The target is an EGF-like calcium-binding domain-containing protein from Tetrapoda, with the sequence: MANEKSCQDIDECLVHNIHCGVNQMCFNMRGSHQCIDTPCPPNYVRDSSGYCLKNCAPNDLECALSPYALQYKLVSLPFGIAANQDLIRLVAYTQDGILHPRTNFLITDEDSTLPFSIREENMKGVVFTNRPLKEPETYRMKVRALSYSTDRTIEYQTTFIVYISVSPYPY

The binder is a small designed protein, and the first template is: GDIKKAYAYFRKDGDDYYLYVLRFEDEDGRARFKTFPPDYDWSLRRDGDDYYLRVGDDHYYRFDRFYDYDDYFYLETDDFEELR

In silico complex, binder last:
Amino acid sequence: MANEKSCQDIDECLVHNIHCGVNQMCFNMRGSHQCIDTPCPPNYVRDSSGYCLKNCAPNDLECALSPYALQYKLVSLPFGIAANQDLIRLVAYTQDGILHPRTNFLITDEDSTLPFSIREENMKGVVFTNRPLKEPETYRMKVRALSYSTDRTIEYQTTFIVYISVSPYPY
Amino acid sequence: GDIKKAYAYFRKDGDDYYLYVLRFEDEDGRARFKTFPPDYDWSLRRDGDDYYLRVGDDHYYRFDRFYDYDDYFYLETDDFEELR
Repeated sequence: MANEKSCQDIDECLVHNIHCGVNQMCFNMRGSHQCIDTPCPPNYVRDSSGYCLKNCAPNDLECALSPYALQYKLVSLPFGIAANQDLIRLVAYTQDGILHPRTNFLITDEDSTLPFSIREENMKGVVFTNRPLKEPETYRMKVRALSYSTDRTIEYQTTFIVYISVSPYPY
Repeated sequence: GDIKKAYAYFRKDGDDYYLYVLRFEDEDGRARFKTFPPDYDWSLRRDGDDYYLRVGDDHYYRFDRFYDYDDYFYLETDDFEELR
């Protein structure tokens, strides 16, 4: 049975009650923790949910074409995860908080050597391993979600920045 | 929420214009964007100081302000109403 995380992962961020800065998130990695930077890029403002939402001047066409939202996702894994294991399900919601029914998900990193792939399943983007993870390591991956209306226009776009940390310990 | 403001963005390519983006802002100031492929069906008609945009078969919008730039222009209204 595949799941988004292997069991027995200890969340050091929760156990130690870690407080990070306003543009940081606590990341449980390799049996420890770290505050990592999670800034909103230019033309984006963080909302109450922690998402970066674009805030475009009317005369900025490039901003108007950019993704509506950027989100950070943090995944902690034990050592020894096999190939073809599901790690996290990425979700594109409408502005009203409803699951968007027509979303395509793409890994947009230039580096094709990442050990991850993505598929669509039940209207979600499932990130999974495409080979065994043999080394403790932290990966950074970018995923673009393109949400389509019934008339083939794009009505919502989200960028996910996904950090994946592999512990040196099995469990 | 109810849409209050709208913007329509067009790219210029010689004498040709292409609708790129519609931007809608609701009463809470939240913006939504719709992006169009280059061959999407639209037409634009000016009547006095108003601009009437048809998008596809069944969407009609009125704008009352026009902003012109070298590579693009956009239409704006603070009094949004879809006319269908």

All structures and binding effects described here were computed by a model, not measured in a laboratory.

## Step 1: Y40R with Y72F

Two binder tyrosines were replaced together. Y40, in a loop, hydrogen-bonded to the target's D151 and packed against its T153. Y72, on the seventh strand, hydrogen-bonded to the backbone of N59 and rested on L61. Y40R put a positive charge at the first site, while Y72F removed only a hydroxyl at the second.

The double variant was a much poorer predicted binder, so the template stayed unchanged. The model found no trustworthy placement for either new side chain. Y72F cannot make the old side-chain hydrogen bond to N59, which may have contributed, but the two effects cannot be separated.

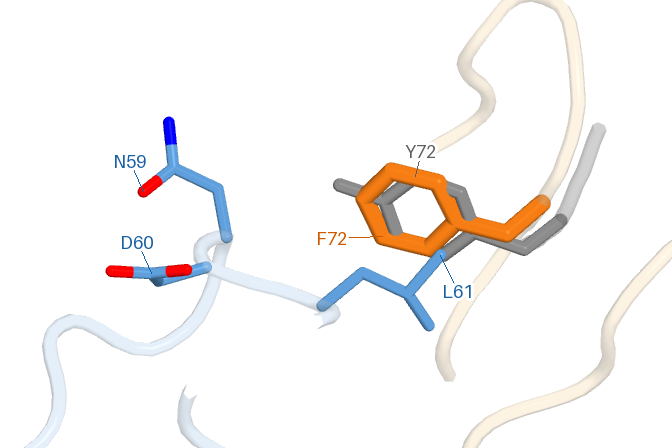
Close-up of Y72F, with the old side chain in gray, the new one in orange and the target's N59, D60 and L61 in blue. Dashes in these pictures mark polar contacts in a single prediction; a bond that most other predictions lack is treated as absent in the text.

## Step 2: A31S

A31 sits on the binder's third strand, where its small side chain made only slight contact with the target's Y68 and Q95. The substitution A31S added a hydroxyl with little extra bulk.

This substitution is expected to help, and S31 became part of the template. The binder's backbone at S31 now hydrogen-bonded to Q95, and Y9 also packed against A64. Serine's small size probably let the strand sit close to the target, though the contacts show no direct role for the new hydroxyl.

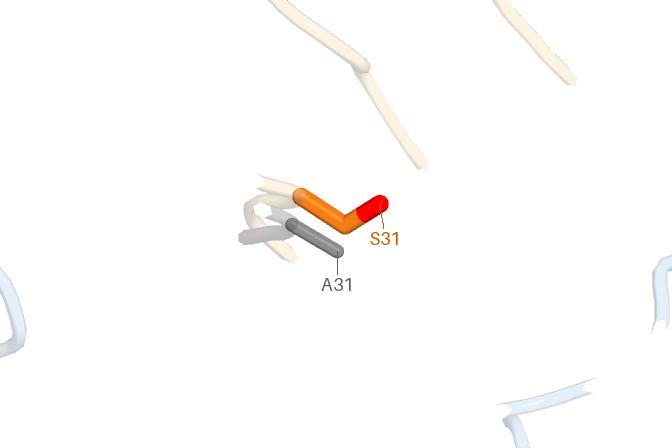
Close-up of A31S, with the old side chain in gray and the new one in orange.

## Step 3: T35Q

T35, also on the third strand, paired with the target's I154 through a hydrogen bond between the two backbones. T35Q kept the side chain polar but made it longer.

The variant was a poorer predicted binder, and T35 stayed in the template. Yet Q35 kept the backbone pairing, packed on L65 and I154, and hydrogen-bonded to Q157. The added contacts do not explain the loss; they show that a longer contact list need not mean stronger predicted binding.

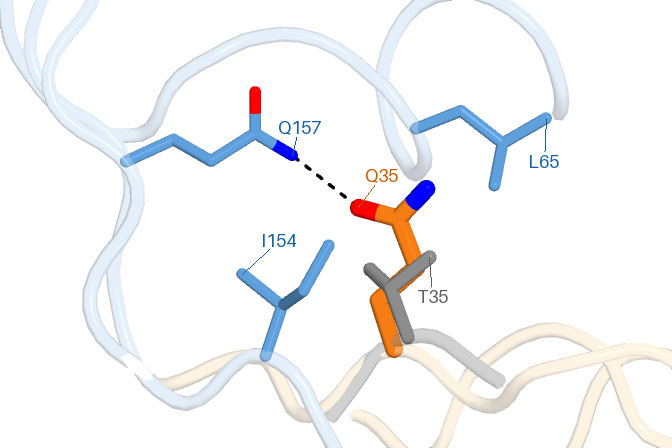
Close-up of T35Q, with the target's L65, I154 and Q157.

## Step 4: D2K

D2 lies in a loop near the start of the binder and had no lasting contact with the target. D2K reversed its charge.

Predicted binding was about the same, and the template kept D2. K2 found no steady partner either, which fits a position too remote for its charge to matter much.

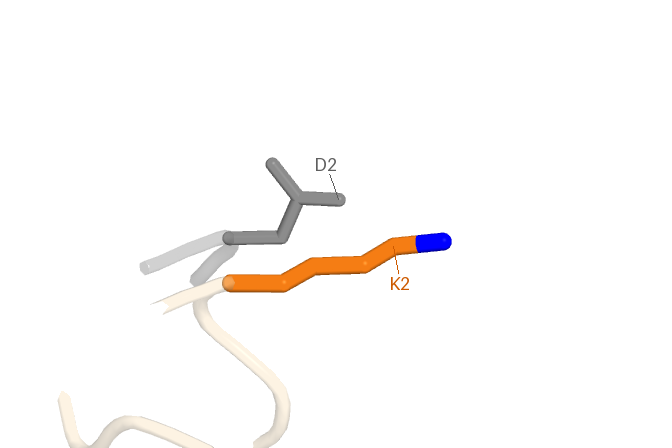
Close-up of D2K, showing the old and new side chains.

## Step 5: R32M with F36Y

Both residues are on the third strand. R32 formed a salt bridge with the target's D96 and a hydrogen bond to Y156, while F36 packed on T153. R32M removed a positive charge; F36Y added a hydroxyl to an aromatic ring.

Together they are expected to hurt binding badly, and neither was carried forward. No reliable pose emerged for M32 or Y36. Methionine has no charge with which to replace the salt bridge to D96, a likely part of the problem, but the share due to F36Y is unknown.

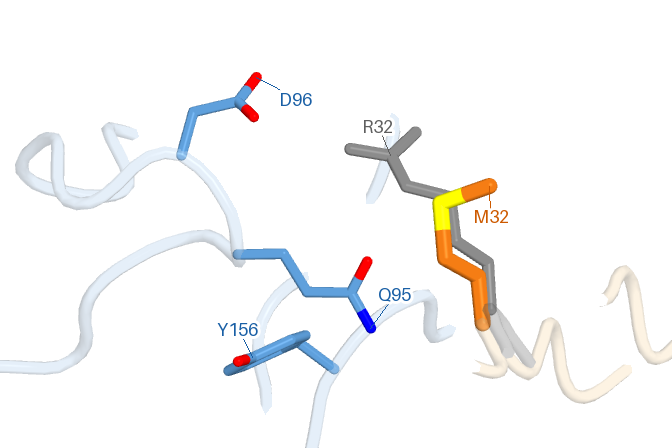
Close-up of R32M, with the target's Q95, D96 and Y156.

## Step 6: F33I with Y69A

F33, on the third strand, packed against the target's K54, C56 and A64. Y69, in a loop, only grazed N59. F33I exchanged an aromatic ring for a smaller greasy side chain, and Y69A cut its side chain back to a methyl group.

The result was a much poorer predicted binder, leaving the template as it was. Neither new residue was placed with confidence. Isoleucine may fill the space beside K54, C56 and A64 less well than phenylalanine, though the pairing with Y69A leaves this open.

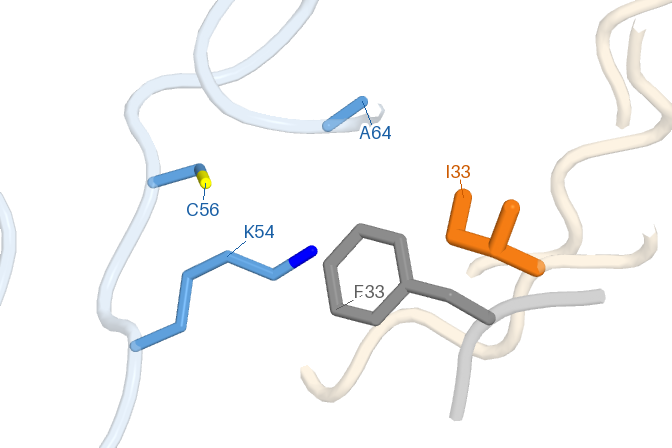
Close-up of F33I, with the target's K54, C56 and A64.

## Step 7: K34E with Y69F

K34, on the third strand, formed a salt bridge with the target's D151 and packed on T153. K34E reversed its charge. Y69F removed the hydroxyl from the loop tyrosine that lightly touched N59.

Predicted binding fell sharply, and the template kept K34 and Y69. The new side chains had no dependable pose. Glutamate would be expected to repel D151, making the charge reversal a plausible cause, although this step alone does not isolate it.

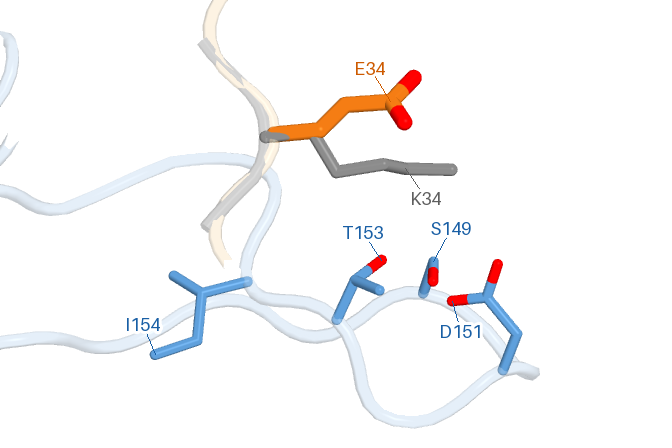
Close-up of K34E, the variant laid onto the earlier design's pose, with the target's S149, D151, T153 and I154.

## Step 8: Y7R with Y74D

Y7, on the first strand, packed on the target's P58. Y74, on the seventh, packed on P58 and N59. Y7R and Y74D replaced these two aromatic rings with opposite charges.

This pair made a far poorer predicted binder, so both tyrosines remained in the template. The model could not place R7 or D74 confidently. Losing two rings beside a proline probably cost favorable packing, but the step does not show which loss mattered more.

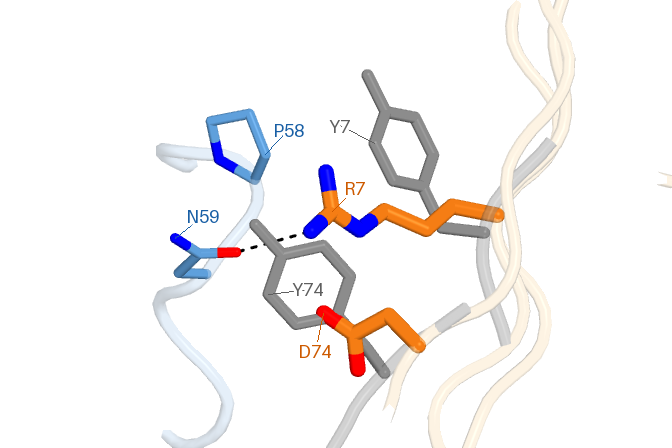
Close-up of Y7R and Y74D, with the target's P58 and N59.

## Step 9: Y7M with V21I

Y7 was tested again, this time with methionine, which is greasy but not aromatic. V21, on the second strand, packed on the target's A64 and L65; V21I made it slightly larger.

The combination is expected to weaken binding greatly, and the template did not change. Again, neither replacement had a clear pose. The loss of the aromatic ring facing P58 may be to blame, but so may the extra bulk at position 21.

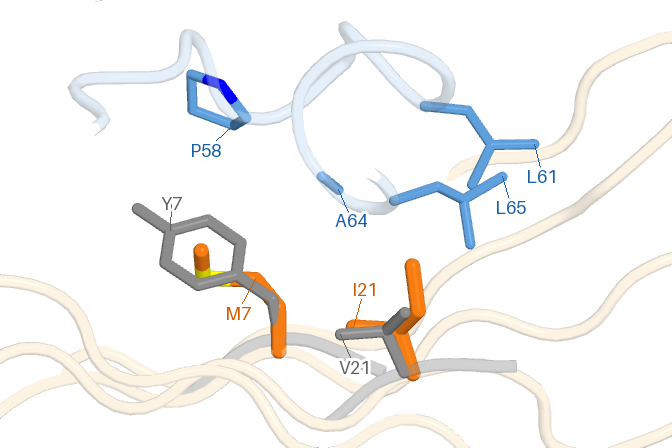
Close-up of Y7M and V21I, with the target's P58, L61, A64 and L65.

## Step 10: F36S

F36 returned to the test alone. Its ring packed on the target's T153, and F36S replaced it with a small polar side chain.

On its own, this substitution produced a much poorer predicted binder, and F36 was retained. S36 could not be placed reliably. Serine is too small to cover the same surface, which likely removed useful packing.

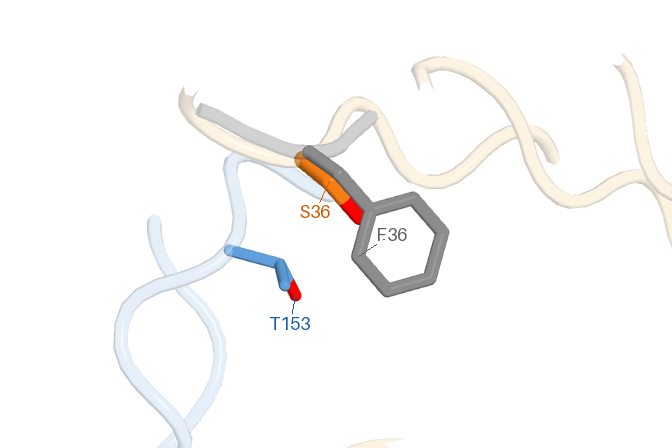
Close-up of F36S, with the target's T153.

## Step 11: T35Q with Y72W

T35Q was tried again on the same template as in step 3, now joined by Y72W. T35 still paired with the backbone of the target's I154, while Y72 hydrogen-bonded to the backbone of N59 and packed on L61. Tryptophan offered a larger aromatic surface.

The pair was a better predicted binder, and both substitutions entered the template. Q35 kept its pairing with I154, packed on L65, and hydrogen-bonded to the backbone of L65 and to Q157. W72 gave up the hydrogen bond to N59 but packed on both N59 and L61. Since T35Q alone had scored as harmful, Y72W probably supplied the benefit in this pairing, perhaps through its broader ring; Y72W was not tested alone.

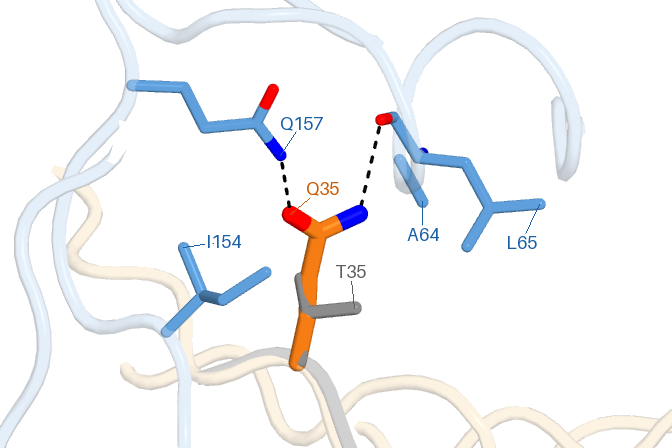
Close-up of T35Q, with the target's A64, L65, I154 and Q157.

## Step 12: R23K with F36Y

R23, on the second strand, hydrogen-bonded to the backbone of the target's C56 and packed on the same residue. F36 still packed on T153. R23K preserved the positive charge, and F36Y preserved the aromatic ring.

Even so, the variant was a far poorer predicted binder, and the template kept R23 and F36. K23 only brushed C56, while Y36 still packed on T153. Elsewhere, V21 lost its contact with A64 and Q35 gained one with I154. The lost hydrogen bond at C56 suggests that positive charge alone cannot replace arginine, though F36Y may also have contributed.

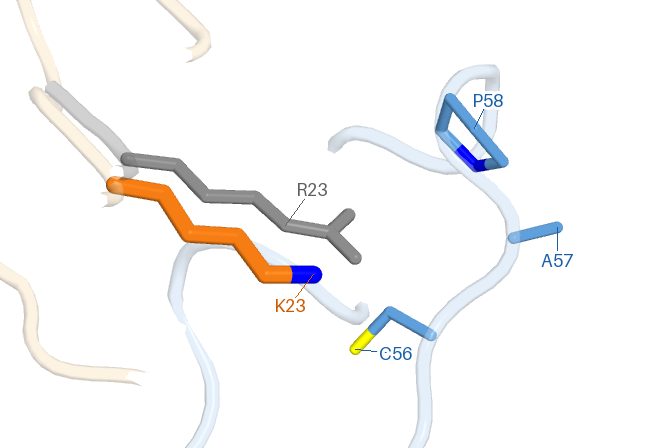
Close-up of R23K, with the target's C56, A57 and P58.

## Step 13: F36K

Here F36, packed on the target's T153, was replaced by a long, positively charged lysine.

F36K is expected to hurt binding severely, so it was not kept. K36 made only faint contact with T153. Nearby, K34 lost its salt bridge with D151 and Y40 lost its packing on T153. A charged chain is probably a poor substitute for a greasy ring here.

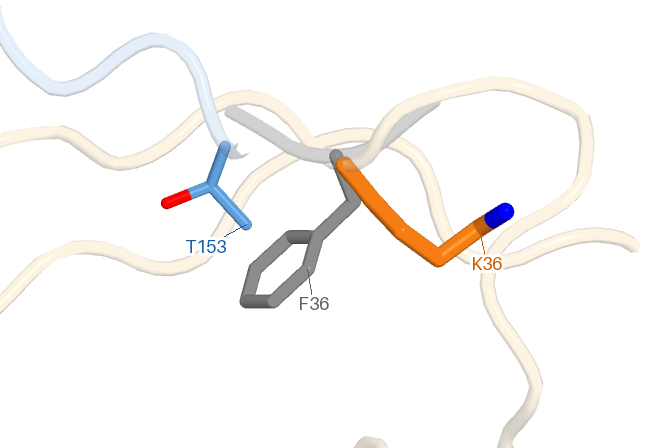
Close-up of F36K, with the target's T153.

## Step 14: F33Q

F33 was now changed alone. It packed on the target's K54, C56 and A64, and F33Q exchanged its ring for a polar side chain.

The variant was a poorer predicted binder, and the template retained F33. Q33 hydrogen-bonded to K54 and to the backbone of A64, but V21 lost its packing on A64 and L65, and R23 lost its packing on C56. The new polar contacts apparently did not make up for the lost packing.

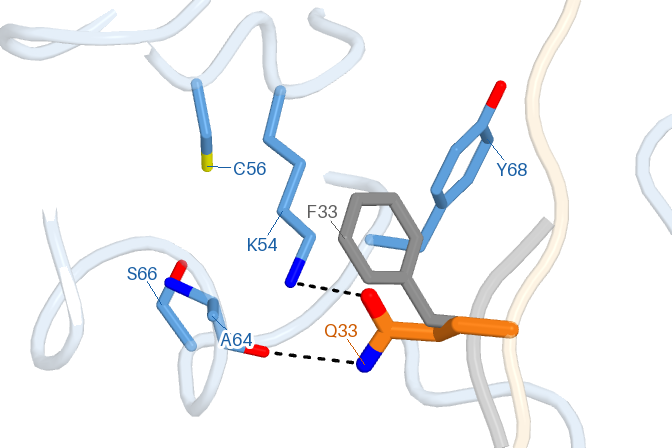
Close-up of F33Q, with the target's K54, C56, A64, S66 and Y68.

## Step 15: Y20E

Y20, on the second strand, packed on the target's L65. Y20E replaced an aromatic ring with a negative charge, beside a greasy target residue.

It was a better predicted binder, and E20 joined the template. E20 itself made only marginal contact with L61 and L65. Meanwhile, Q35 gained packing on I154 and W72 gained packing on D60. These contacts do not clearly explain why the charge helped.

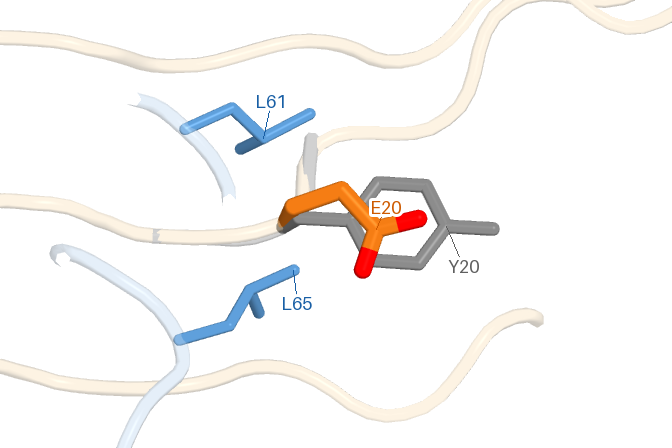
Close-up of Y20E, with the target's L61 and L65.

## Step 16: Y69F

Y69, the loop residue that lightly touched the target's N59, was changed alone. Y69F removed its hydroxyl and kept its ring.

Predicted binding barely moved, and the template kept Y69. F69 touched N59 just as lightly, so the hydroxyl seems to matter little. This also makes K34E the likelier cause of the sharp loss in step 7, although the template had changed since then.

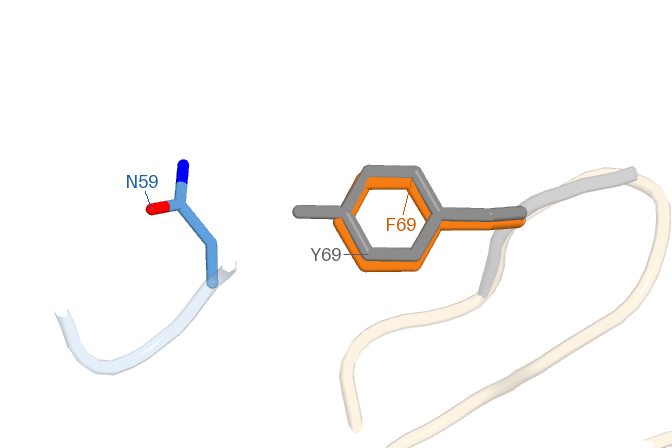
Close-up of Y69F, with the target's N59.

## The resulting design

The best design carries A31S, T35Q, Y72W and Y20E, and is a much better predicted binder than the starting design: GDIKKAYAYFRKDGDDYYLEVLRFEDEDGRSRFKQFPPDYDWSLRRDGDDYYLRVGDDHYYRFDRFYDYDDWFYLETDDFEELR

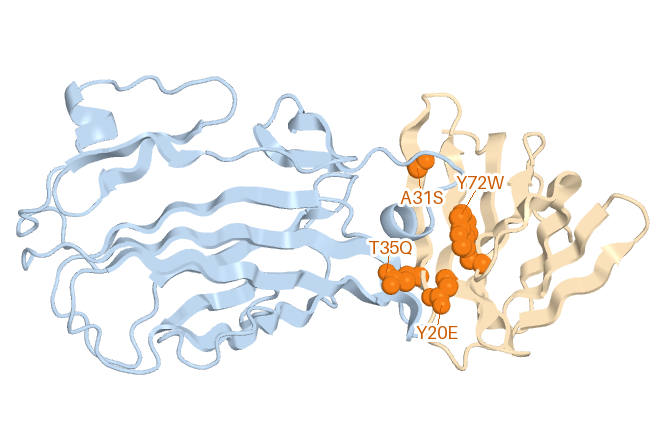
The whole final complex, with the target in pale blue, the binder in pale orange and the side chains that differ from the start as orange spheres.

## What this target wants from a binder

The predictions favor aromatic side chains around the target's P58, N59 and L61. Y7, Y9, W72 and Y74 fill this role in the final design. Tryptophan at 72 did well alongside Q35, despite losing a hydrogen bond. Replacing Y7 went badly twice, but always with a second substitution.

On the third strand, F33 and F36 carry much of the packing. Glutamine at 33 hurt, as did serine or lysine at 36, each tested alone. Isoleucine at 33 and tyrosine at 36 appeared only in harmful pairs, so their own effects remain uncertain.

Positive charge suits the places facing target acids: R32 meets D96, and K34 meets D151. Removing or reversing these charges is best avoided, though both tests included another change. R23 appears to need arginine's hydrogen bond to the backbone of C56, again with some doubt because its test was paired.

Small serine is favored at 31. Glutamine at 35 is favored only with tryptophan at 72, a reminder that a substitution's value can depend on its neighbors. Glutamate at 20 is also favored, for reasons the contacts leave unclear. Positions 2 and 69 offer little: the charge reversal at 2 and the loss of the hydroxyl at 69 hardly changed predicted binding.